# Shaping a nanobody interface against FN3con

The target was FN3con: MHHHHHHLVPRGSPSPPGNLRVTDVTSTSVTLSWEPPPGPITGYRVEYREAGGEWKEVTVPGSETSYTVTGLKPGTEYEFRVRAVNGAGEGPPSSVSVTT

The starting nanobody, numbered sequentially along its chain, was: QVQLVESGGGLVQAGGSLRLSCAASGFTVSSYNIHWYRQAPGKEREWVAAIDYTDGDTHYADSVKGRFTISRDNAKNTVYLQMNSLKPEDTAVYYCNVEIQRRRGTGRTYWGQGTQVTVSA

Here is the predicted structure of the unmutated complex.
């Protein structure tokens, strides 16, 4: 009749990653760092573009809280988004912009 | 100087509505993601809503979806949280925040002082 669960089950997609920040910038690369949102995280989706351009996407394992985007144009403003993914789905992004 | 000032909290009966304001200075609200969080005494801070500056899309925690609406007035440099169909469970201090990255390794998260929302049965 009464069930006991040992773990919290995600009720929905994750909250945004916390404290999204740029930790390194070169002329052709940007390193992003973030904090996991509460609960178990299975992955992250990192999206980036030149301001006003087309979005590109990479998938990052849930054990990582940092990623370096390479192959960028120098002196160019880029927008970055990071979304967390859990068993229930993909959450909203945290976003940051920087010029290489 | 970056600053966020929340206002509009108060005491309201269950089923009622409140509109919170997050007045910003020292940055432009349309250039950064703005989030609302809430924290009840003795509980963890809970994310509530966000507006994403890159596309203007809005996002909500499951517990408030359909009842709360985040919006932005760029001319007033202010973000709002319209809270409808309030429940006693919505009782908390509500905070807005922003993360601003000006240079490599110098990003900061800024929080307002909070505004109390109390929903009576």
């Amino acid at each position: 009749m009464h069930h006991h669960h040992h773990h919290l089950v995600p009720r929905g997609s994750p909250s945004p990653p916390g404290n999204l920040r740029v930790t390194d910038v070169t002329s052709t690369s940007v390193t992003l760092s973030w904090e996991p949102p509460p609960g178990p995280i299975t992955g992250y989706r990192v999206e980036y573009r030149e301001a006003g351009g087309e979005w590109k996407e990479v998938t990052v394992p849930g054990s990582e809280t940092s990623y370096t985007v390479t192959g960028l144009k120098p002196g160019t403003e880029y927008e970055f988004r990071v979304r967390a993914v859990n068993g229930a789905g993909e959450g909203p992004p945290s976003s940051v912009s920087v010029t290489t | 100087q970056v600053q966020l000032v929340e206002s509009g909290g108060g005491l309201v009966q269950a089923g009622g509505s409140l509109r919170l304001s997050c007045a910003a200075s020292g940055f432009t609200v349309s250039s950064y993601n703005i989030h609302w969080y809430r924290q009840a005494p003795g509980k963890e801070r809970e994310w509530v809503a966000a507006i994403d500056y890159t596309d203007g899309d809005t996002h909500y925690a499951d517990s408030v979806k359909g009842r709360f609406t985040i919006s932005r007035d760029n001319a007033k440099n202010t973000v709002y949280l319209q809270m409808n169909s309030l429940k006693p469970e919505d009782t908390a201090v509500y905070y807005c925040n922003v993360e601003i990255q000006r240079r490599r390794g110098t990003g900061r998260t800024y929080w307002g002082q909070g505004t109390q929302v109390t929903v009576s049965a």

Every structure and binding outcome described here was computed, not measured in an experiment.

## CDR1 and CDR2 beside target Ser95

Round 1 introduced Asn33Asp/Asp52Ser into the binder, and predicted binding was stronger. Asn33 in CDR1 had hydrogen-bonded to the side chain of target Ser95. Asp33 kept that bond, added one to the serine's backbone and rested against the residue, as suits a carboxylate, a good hydrogen-bond acceptor. In CDR2, Ser52 gave up Asp52's bond to Ser95 and only grazed target Pro93. Elsewhere, binder Asp55 gained a salt bridge to target Arg49, and binder Gln101 met target Arg21. Neither substitution could be credited alone, and the pair became the running best.

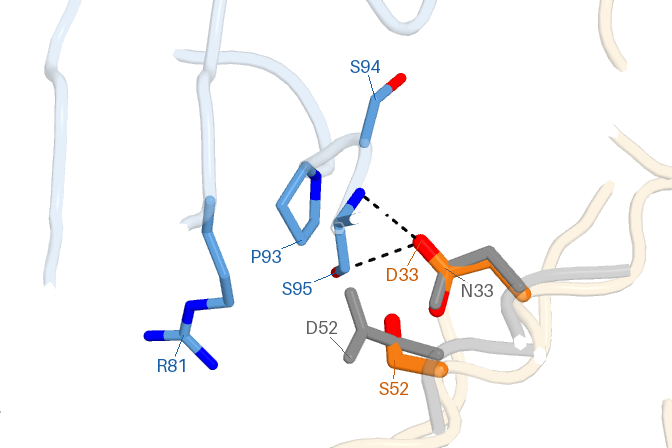
Asn33Asp/Asp52Ser, with old side chains in gray, new ones in orange, and target Arg81, Pro93, Ser94 and Ser95 in blue. These views use one predicted model apiece and draw its polar contacts as dashes; only those that persist from model to model count as bonds in the text.

In round 2, Asp33Phe/Ser52Gly/Asp57Ser/Gly105Asn came out far behind in the prediction. No reliable binding arrangement emerged, so the new contacts could not be read. Phenylalanine's side chain cannot reproduce Asp33's hydrogen bonds to target Ser95, a plausible cause, although any of the four substitutions could have contributed.

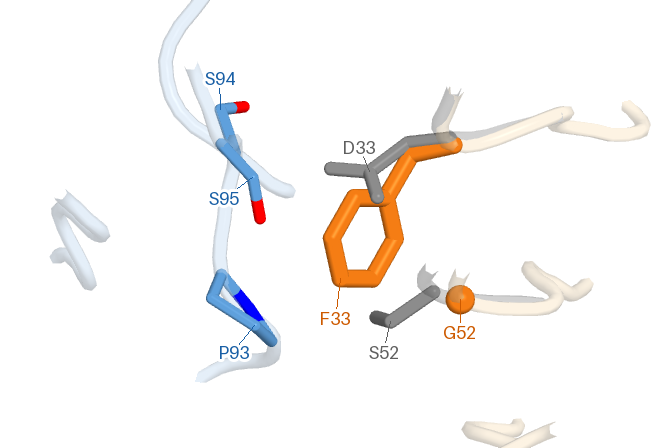
Asp33Phe/Ser52Gly laid onto the earlier design's pose, beside target Pro93, Ser94 and Ser95.

## CDR3 along target Val22 to Val25

Round 3 tried Arg104Gly, which was predicted to impair binding. The binder's arginine had leaned against target Val25, whereas glycine made no lasting contact. Binder Gln101 also lost touch with target Arg21, and the backbone hydrogen bond between binder Gly105 and target Val22 disappeared. A second consecutive glycine may have left the loop too flexible to hold its place.

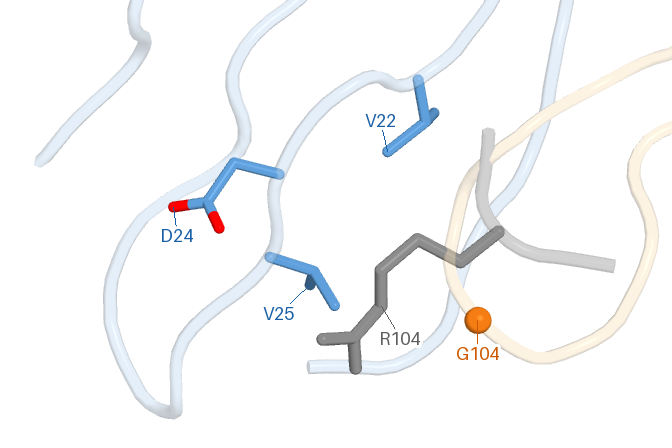
Arg104Gly near target Val22, Asp24 and Val25.

With Arg104Tyr in round 4, predicted affinity was essentially unchanged. The tyrosine kept the contact with target Val25 and also reached Val22. This suggested that the position did not require a positive charge, but the extra contact brought no clear benefit, and Arg104 stayed.

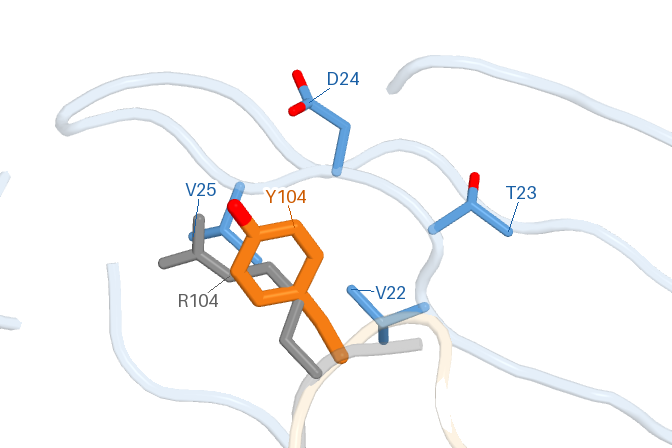
Arg104Tyr beside target Val22, Thr23, Asp24 and Val25.

## The polar contacts around target Ser95 and Arg49

Round 5 made Asp33Ser/Ser52Thr, and predicted binding was much weaker. The nanobody could not be placed on the target with confidence. Serine can form hydrogen bonds, but it is shorter than aspartate and uncharged, so it may have failed to hold target Ser95. Binder Ser52 had made little contact, though an effect of threonine's added methyl group could not be excluded.

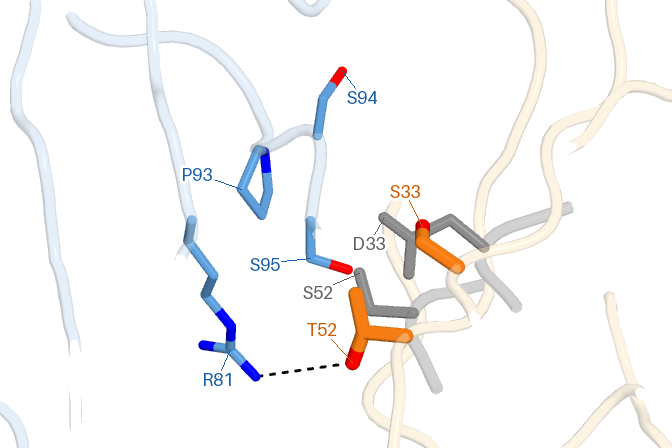
Asp33Ser/Ser52Thr with target Arg81, Pro93, Ser94 and Ser95.

Tyr53Phe/Thr54His/Asp55Leu/Glu99Ile, in round 6, was predicted to impair binding severely. In the running best, binder Tyr53 hydrogen-bonded to target Ser97, and binder Thr54 lay against target Trp55 and Glu79. Binder Asp55 formed salt bridges with target Arg49 and Arg81, while Glu99 in CDR3 bonded to the backbone of target Asn19 and Leu20. The variant gave no trustworthy complex, perhaps because so many polar groups were removed together.

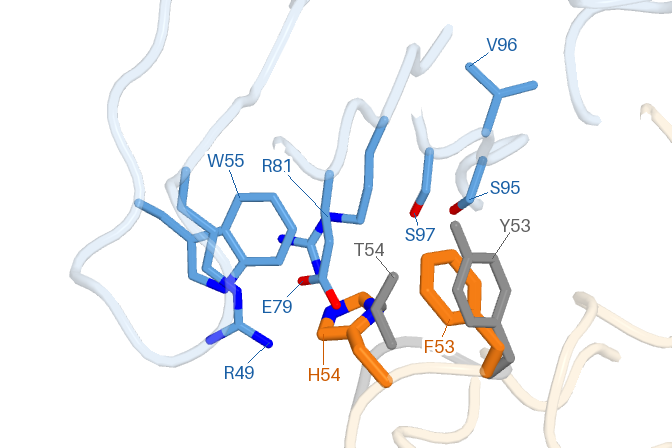
Tyr53Phe/Thr54His among target Arg49, Trp55, Glu79, Ser95 and Ser97.

For Asp33Trp/Thr54Ile in round 7, predicted affinity was far lower, and the binding geometry was again uncertain. Tryptophan put a bulky ring where binder Asp33 had fitted against target Ser95, and isoleucine removed a hydroxyl near target Glu79. Both added hydrophobic bulk opposite polar residues, probably a poor match.

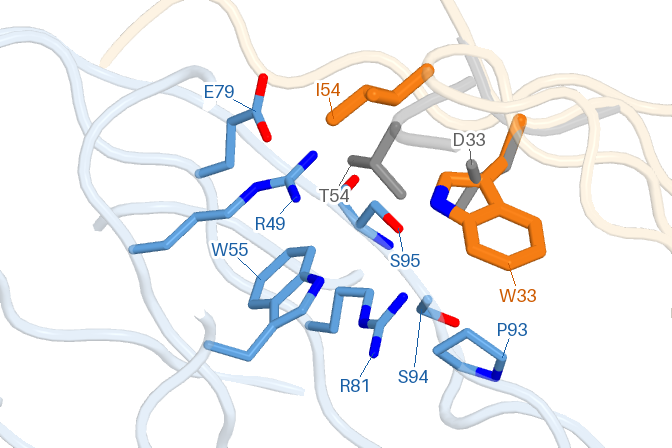
Asp33Trp/Thr54Ile laid onto the earlier design's pose, near target Arg49, Trp55, Glu79 and Ser95.

## Across the CDR loops, from target Asn19 to Ser97

Round 8 combined Tyr53Pro/Gly107Val/Arg108Lys/Thr109Ser and came out far ahead in the prediction. In CDR3, Gly107 had made no stable contact, but Val107 settled against target Asn19 and Arg21. Binder Lys108 and Ser109, like their predecessors, had no persistent partner on the target. In CDR2, Pro53 stayed against target Ser95 while giving up tyrosine's hydrogen bonds to Ser97.

Other contacts shifted too. Binder Asp33 and Arg104 reached target Ser94 and Thr23, respectively. Binder Thr54 lost its packing with target Trp55 and Glu79, and binder Asp55 its salt bridge to target Arg81. Valine's added surface, or stiffer loops from proline and the loss of a glycine, may have outweighed those losses, but no substitution was isolated. All four entered the running best.

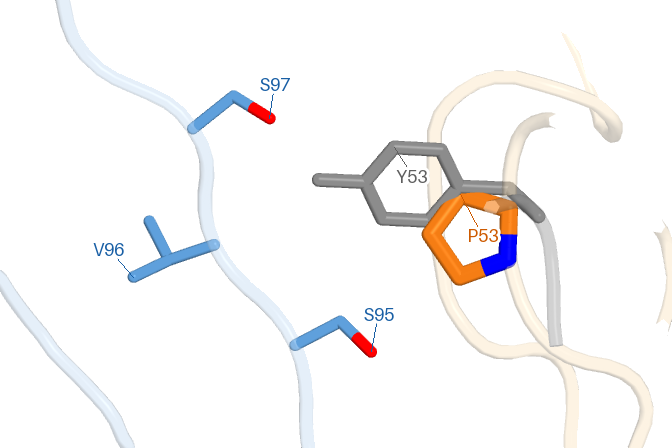
Tyr53Pro beside target Ser95, Val96 and Ser97.

Asp33Lys/Asp55Ser followed in round 9, and predicted binding was far weaker, with no dependable placement of the binder. Lysine put a long, positive hydrogen-bond donor where a short acceptor had engaged target Ser95. Serine removed the charge that had paired with target Arg49. Either change could have been costly.

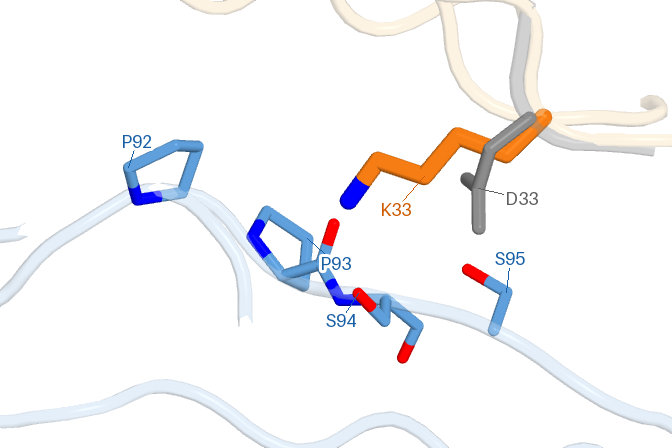
Asp33Lys laid onto the earlier design's pose, with target Pro92, Pro93, Ser94 and Ser95.

In round 10, Asp57Leu/Gly105Tyr came out about level in the prediction. Leu57 in CDR2 lost aspartate's salt bridge to target Arg81, merely brushing Arg81 and Arg83. Tyr105 in CDR3 traded glycine's backbone bond to target Val22 for contact with Thr23. Binder Gln101 and Arg104 lost some packing, but binder Asp55 picked up target Arg81, and Arg104 bonded to target Asp24 and the Thr23 backbone. These gains may have offset the losses, and the running best was unchanged.

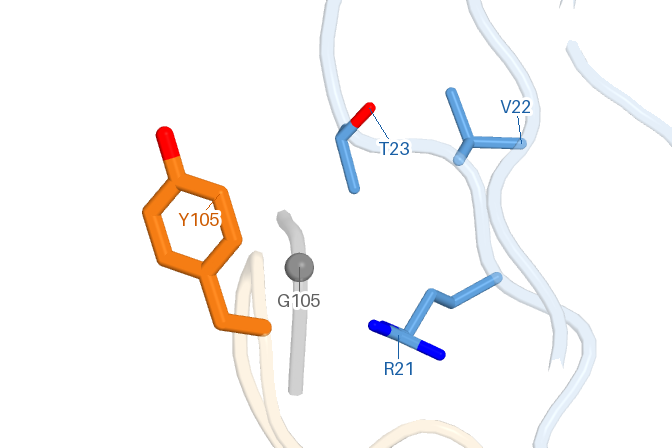
Gly105Tyr near target Arg21, Val22 and Thr23.

Round 11 tested Pro53Lys/Gly105Leu, for which predicted affinity was much lower. Binder Lys53 kept the contact with target Ser95 and added a hydrogen bond to Ser97. Binder Leu105, like the tyrosine before it, exchanged the backbone bond to target Val22 for contact with Thr23. The contacts did not explain so large a drop, though losing proline's rigidity was one possibility.

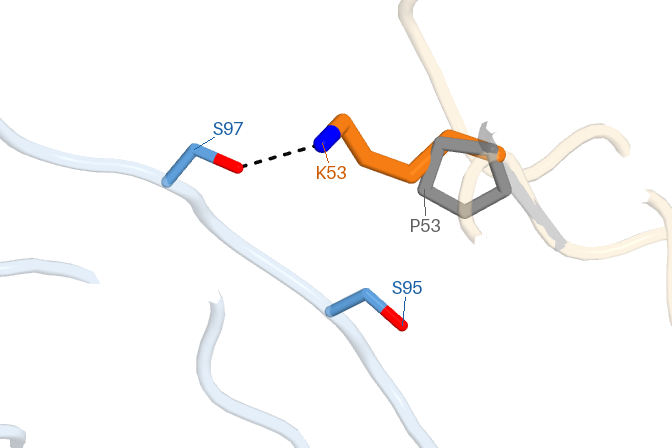
Pro53Lys with target Ser95 and Ser97.

## CDR3 near target Val22, with CDR1 and CDR2

Arg104Leu, alone in round 12, was predicted to improve binding. The binder's arginine had by now spread across target Val22, Thr23, Asp24 and Val25, while leucine touched only Val22. Farther away, framework Trp47 gained contact with target Ser15, and binder Thr54 with target Glu79. A compact hydrophobic side chain may have suited the valine while having less flexibility to lose on binding. Leu104 joined the running best despite touching fewer residues.

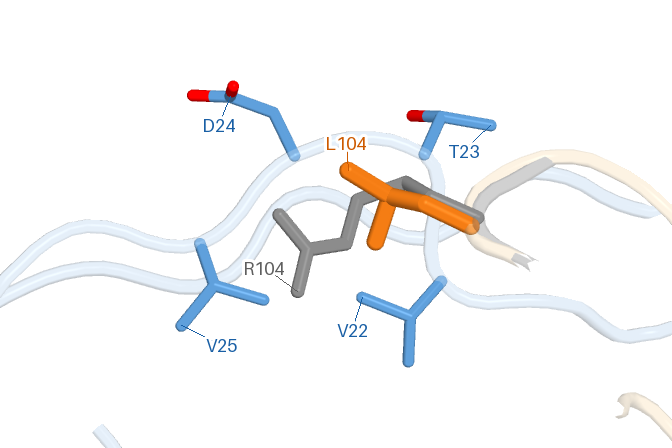
Arg104Leu alongside target Val22, Thr23, Asp24 and Val25.

Round 13 brought Asp33Asn/Leu104Gly, which fell far behind in the prediction and yielded no convincing complex. It restored the neutral amide opposite target Ser95 and removed the side chain that met target Val22. Glycine at binder position 104 had already been unfavorable alone, so the loss could not be assigned simply to Asn33.

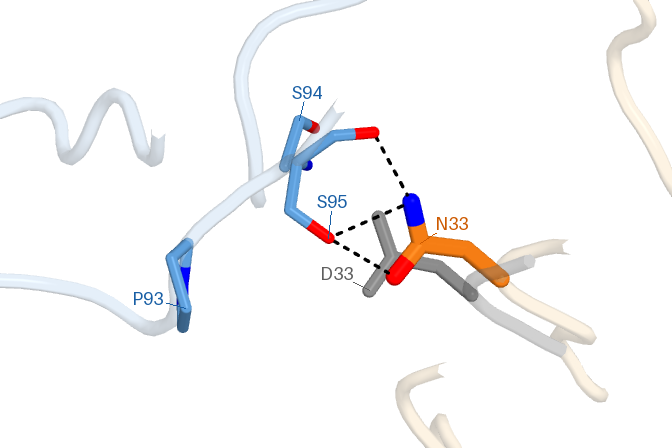
Asp33Asn near target Pro93, Ser94 and Ser95.

After Gln101Tyr in round 14, predicted binding was much weaker. The CDR3 glutamine had lain against target Arg21 and Val22 and hydrogen-bonded to the Val22 backbone. Tyrosine instead met target Val96 and bonded to the Ser97 backbone, and the contacts that binder Trp47 and Thr54 had gained in round 12 vanished. The slender amide appeared to anchor CDR3 in a way that contacts elsewhere could not replace.

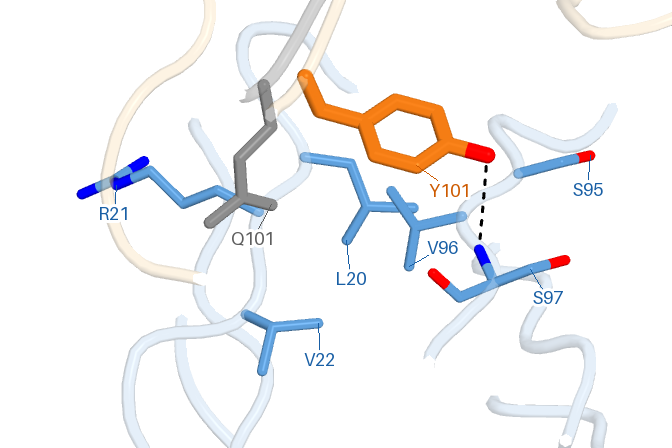
Gln101Tyr with target Arg21, Val22, Val96 and Ser97.

Round 15 applied His35Tyr/Thr54Arg/Leu104Phe/Thr106Arg, and predicted affinity was lower. Tyr35 in CDR1 retained histidine's contact with target Pro16 and added hydrogen bonds to Ser94 and the Pro93 backbone. Binder Arg54 replaced threonine's hydrogen bond and packing at target Glu79 with a salt bridge. Binder Phe104 extended from target Val22 to Val25, and binder Arg106 skimmed target Arg21, where threonine had had no steady partner. These richer contacts did not account for the result.

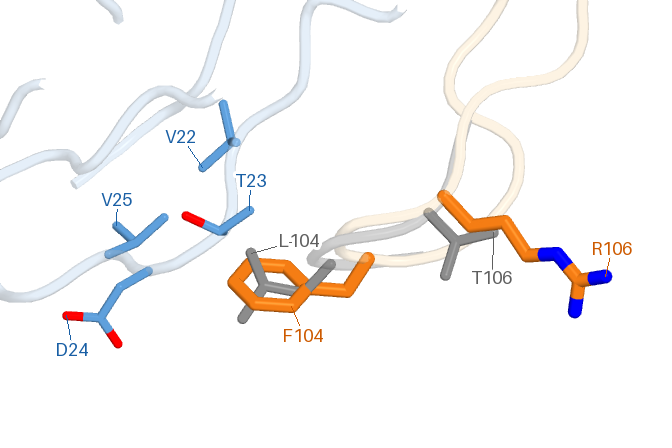
Leu104Phe/Thr106Arg beside target Val22, Thr23, Asp24 and Val25.

## CDR2 at target Arg49 and Pro92

In round 16, Asp55Trp/His59Phe came out behind in the prediction. The binder's new tryptophan covered target Arg49, Glu50, Ala51 and Glu79 but sacrificed the salt bridge to Arg49. Binder His59 had rested on target Pro92 and Pro93, whereas phenylalanine met Arg81 and Pro93. Covering charged residues with aromatic rings may have been a poor exchange for a charge pair, though the two substitutions were not separated.

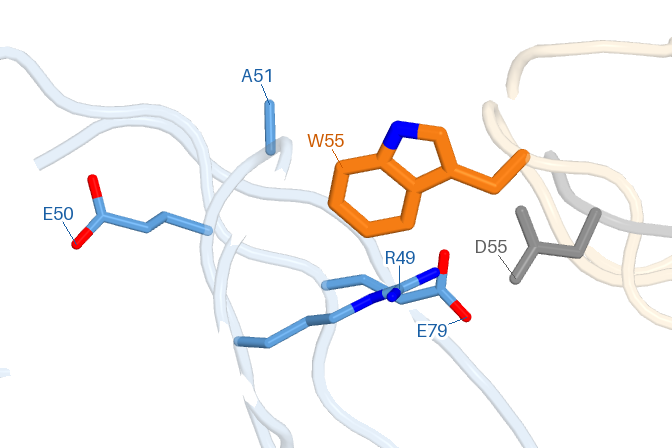
Asp55Trp among target Arg49, Glu50, Ala51 and Glu79.

## Hydrogen bonds to the target backbone

Round 17 made Asp33Thr, which was predicted to impair binding greatly. Aspartate had nestled against target Ser94 and Ser95, bonding to the side chain and backbone of the latter. Threonine scarcely reached Ser95 and made neither bond, suggesting that a short, branched, neutral side chain could not stand in for the carboxylate.

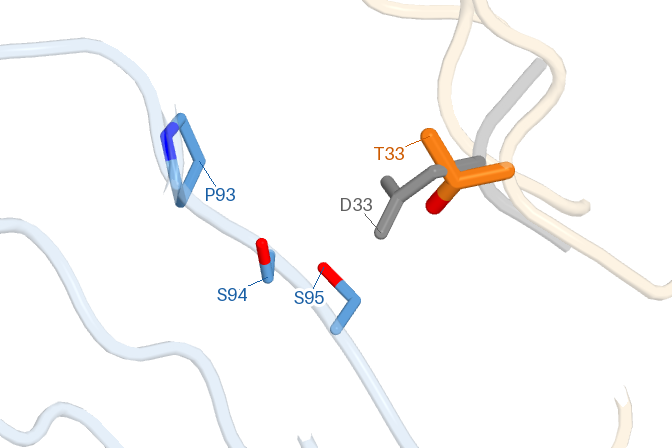
Asp33Thr beside target Pro93, Ser94 and Ser95.

With Asp33Glu in round 18, predicted affinity was far lower. Glutamate preserved both the charge and the contacts with target Ser94 and Ser95. However, binder His35, Trp47 and Thr54 lost their packing with target Pro16, Ser15 and Glu79, respectively, and binder Asp55 came close to the like charge of Glu79. The extra methylene group probably kept the local bonds at the price of displacing the surrounding interface.

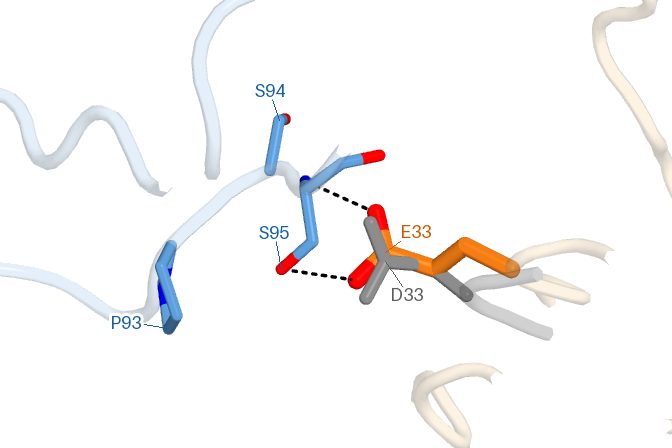
Asp33Glu with target Pro93, Ser94 and Ser95.

Round 19 tried Asp33His/Glu99Leu/Gln101Trp/Thr106Gln, and predicted binding was much weaker. No reliable complex was obtained. Binder Thr106 had made no consistent contact, but Asp33, Glu99 and Gln101 had bonded to the target backbone at Ser95, Asn19 and Val22, respectively. Replacing them together likely removed too much anchoring.

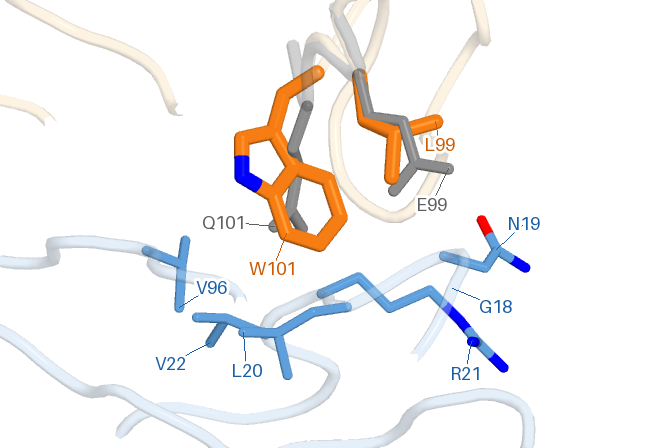
Glu99Leu/Gln101Trp laid onto the earlier design's pose, near target Asn19, Leu20, Arg21, Val22 and Val96.

## The whole interface

The best design overall came from round 12 and carried Asn33Asp/Asp52Ser/Tyr53Pro/Arg104Leu/Gly107Val/Arg108Lys/Thr109Ser. It came out far ahead of the starting nanobody in the prediction, with a confidently modelled interface.

Its sequence was: QVQLVESGGGLVQAGGSLRLSCAASGFTVSSYDIHWYRQAPGKEREWVAAISPTDGDTHYADSVKGRFTISRDNAKNTVYLQMNSLKPEDTAVYYCNVEIQRRLGTVKSYWGQGTQVTVSA

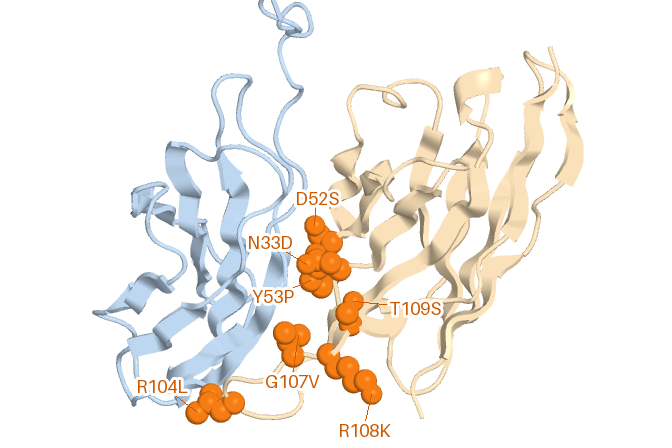
The whole final complex, with the target in pale blue, the binder in pale orange and side chains that differ from the start as orange spheres.

Against FN3con, the predictions favored closely fitted polar anchors: aspartate at binder position 33 for target Ser95, and glutamine at 101 for the target's Val22 backbone. At binder position 104 they preferred hydrophobic, medium-sized leucine. Binder Pro53 and Val107 were favored as part of a group of substitutions.

Other positions contributed contacts but were never changed alone. Binder Asp55 and Asp57 paired with target Arg49 and Arg81, while binder Thr54 and Glu99 hydrogen-bonded to target Glu79 and the Asn19 backbone. The rings of binder His35, Trp47 and His59 covered target prolines. Binder Gly105 bonded to the target backbone, although one variant lost that bond at no clear predicted cost.

The predictions argued against replacing binder Asp33, even with glutamate, and against an aromatic ring at 101, glycine at 104, or exchanging several polar anchors for hydrophobic residues at once. They favored side chains whose length and chemistry fitted the site over those that simply touched more of the target.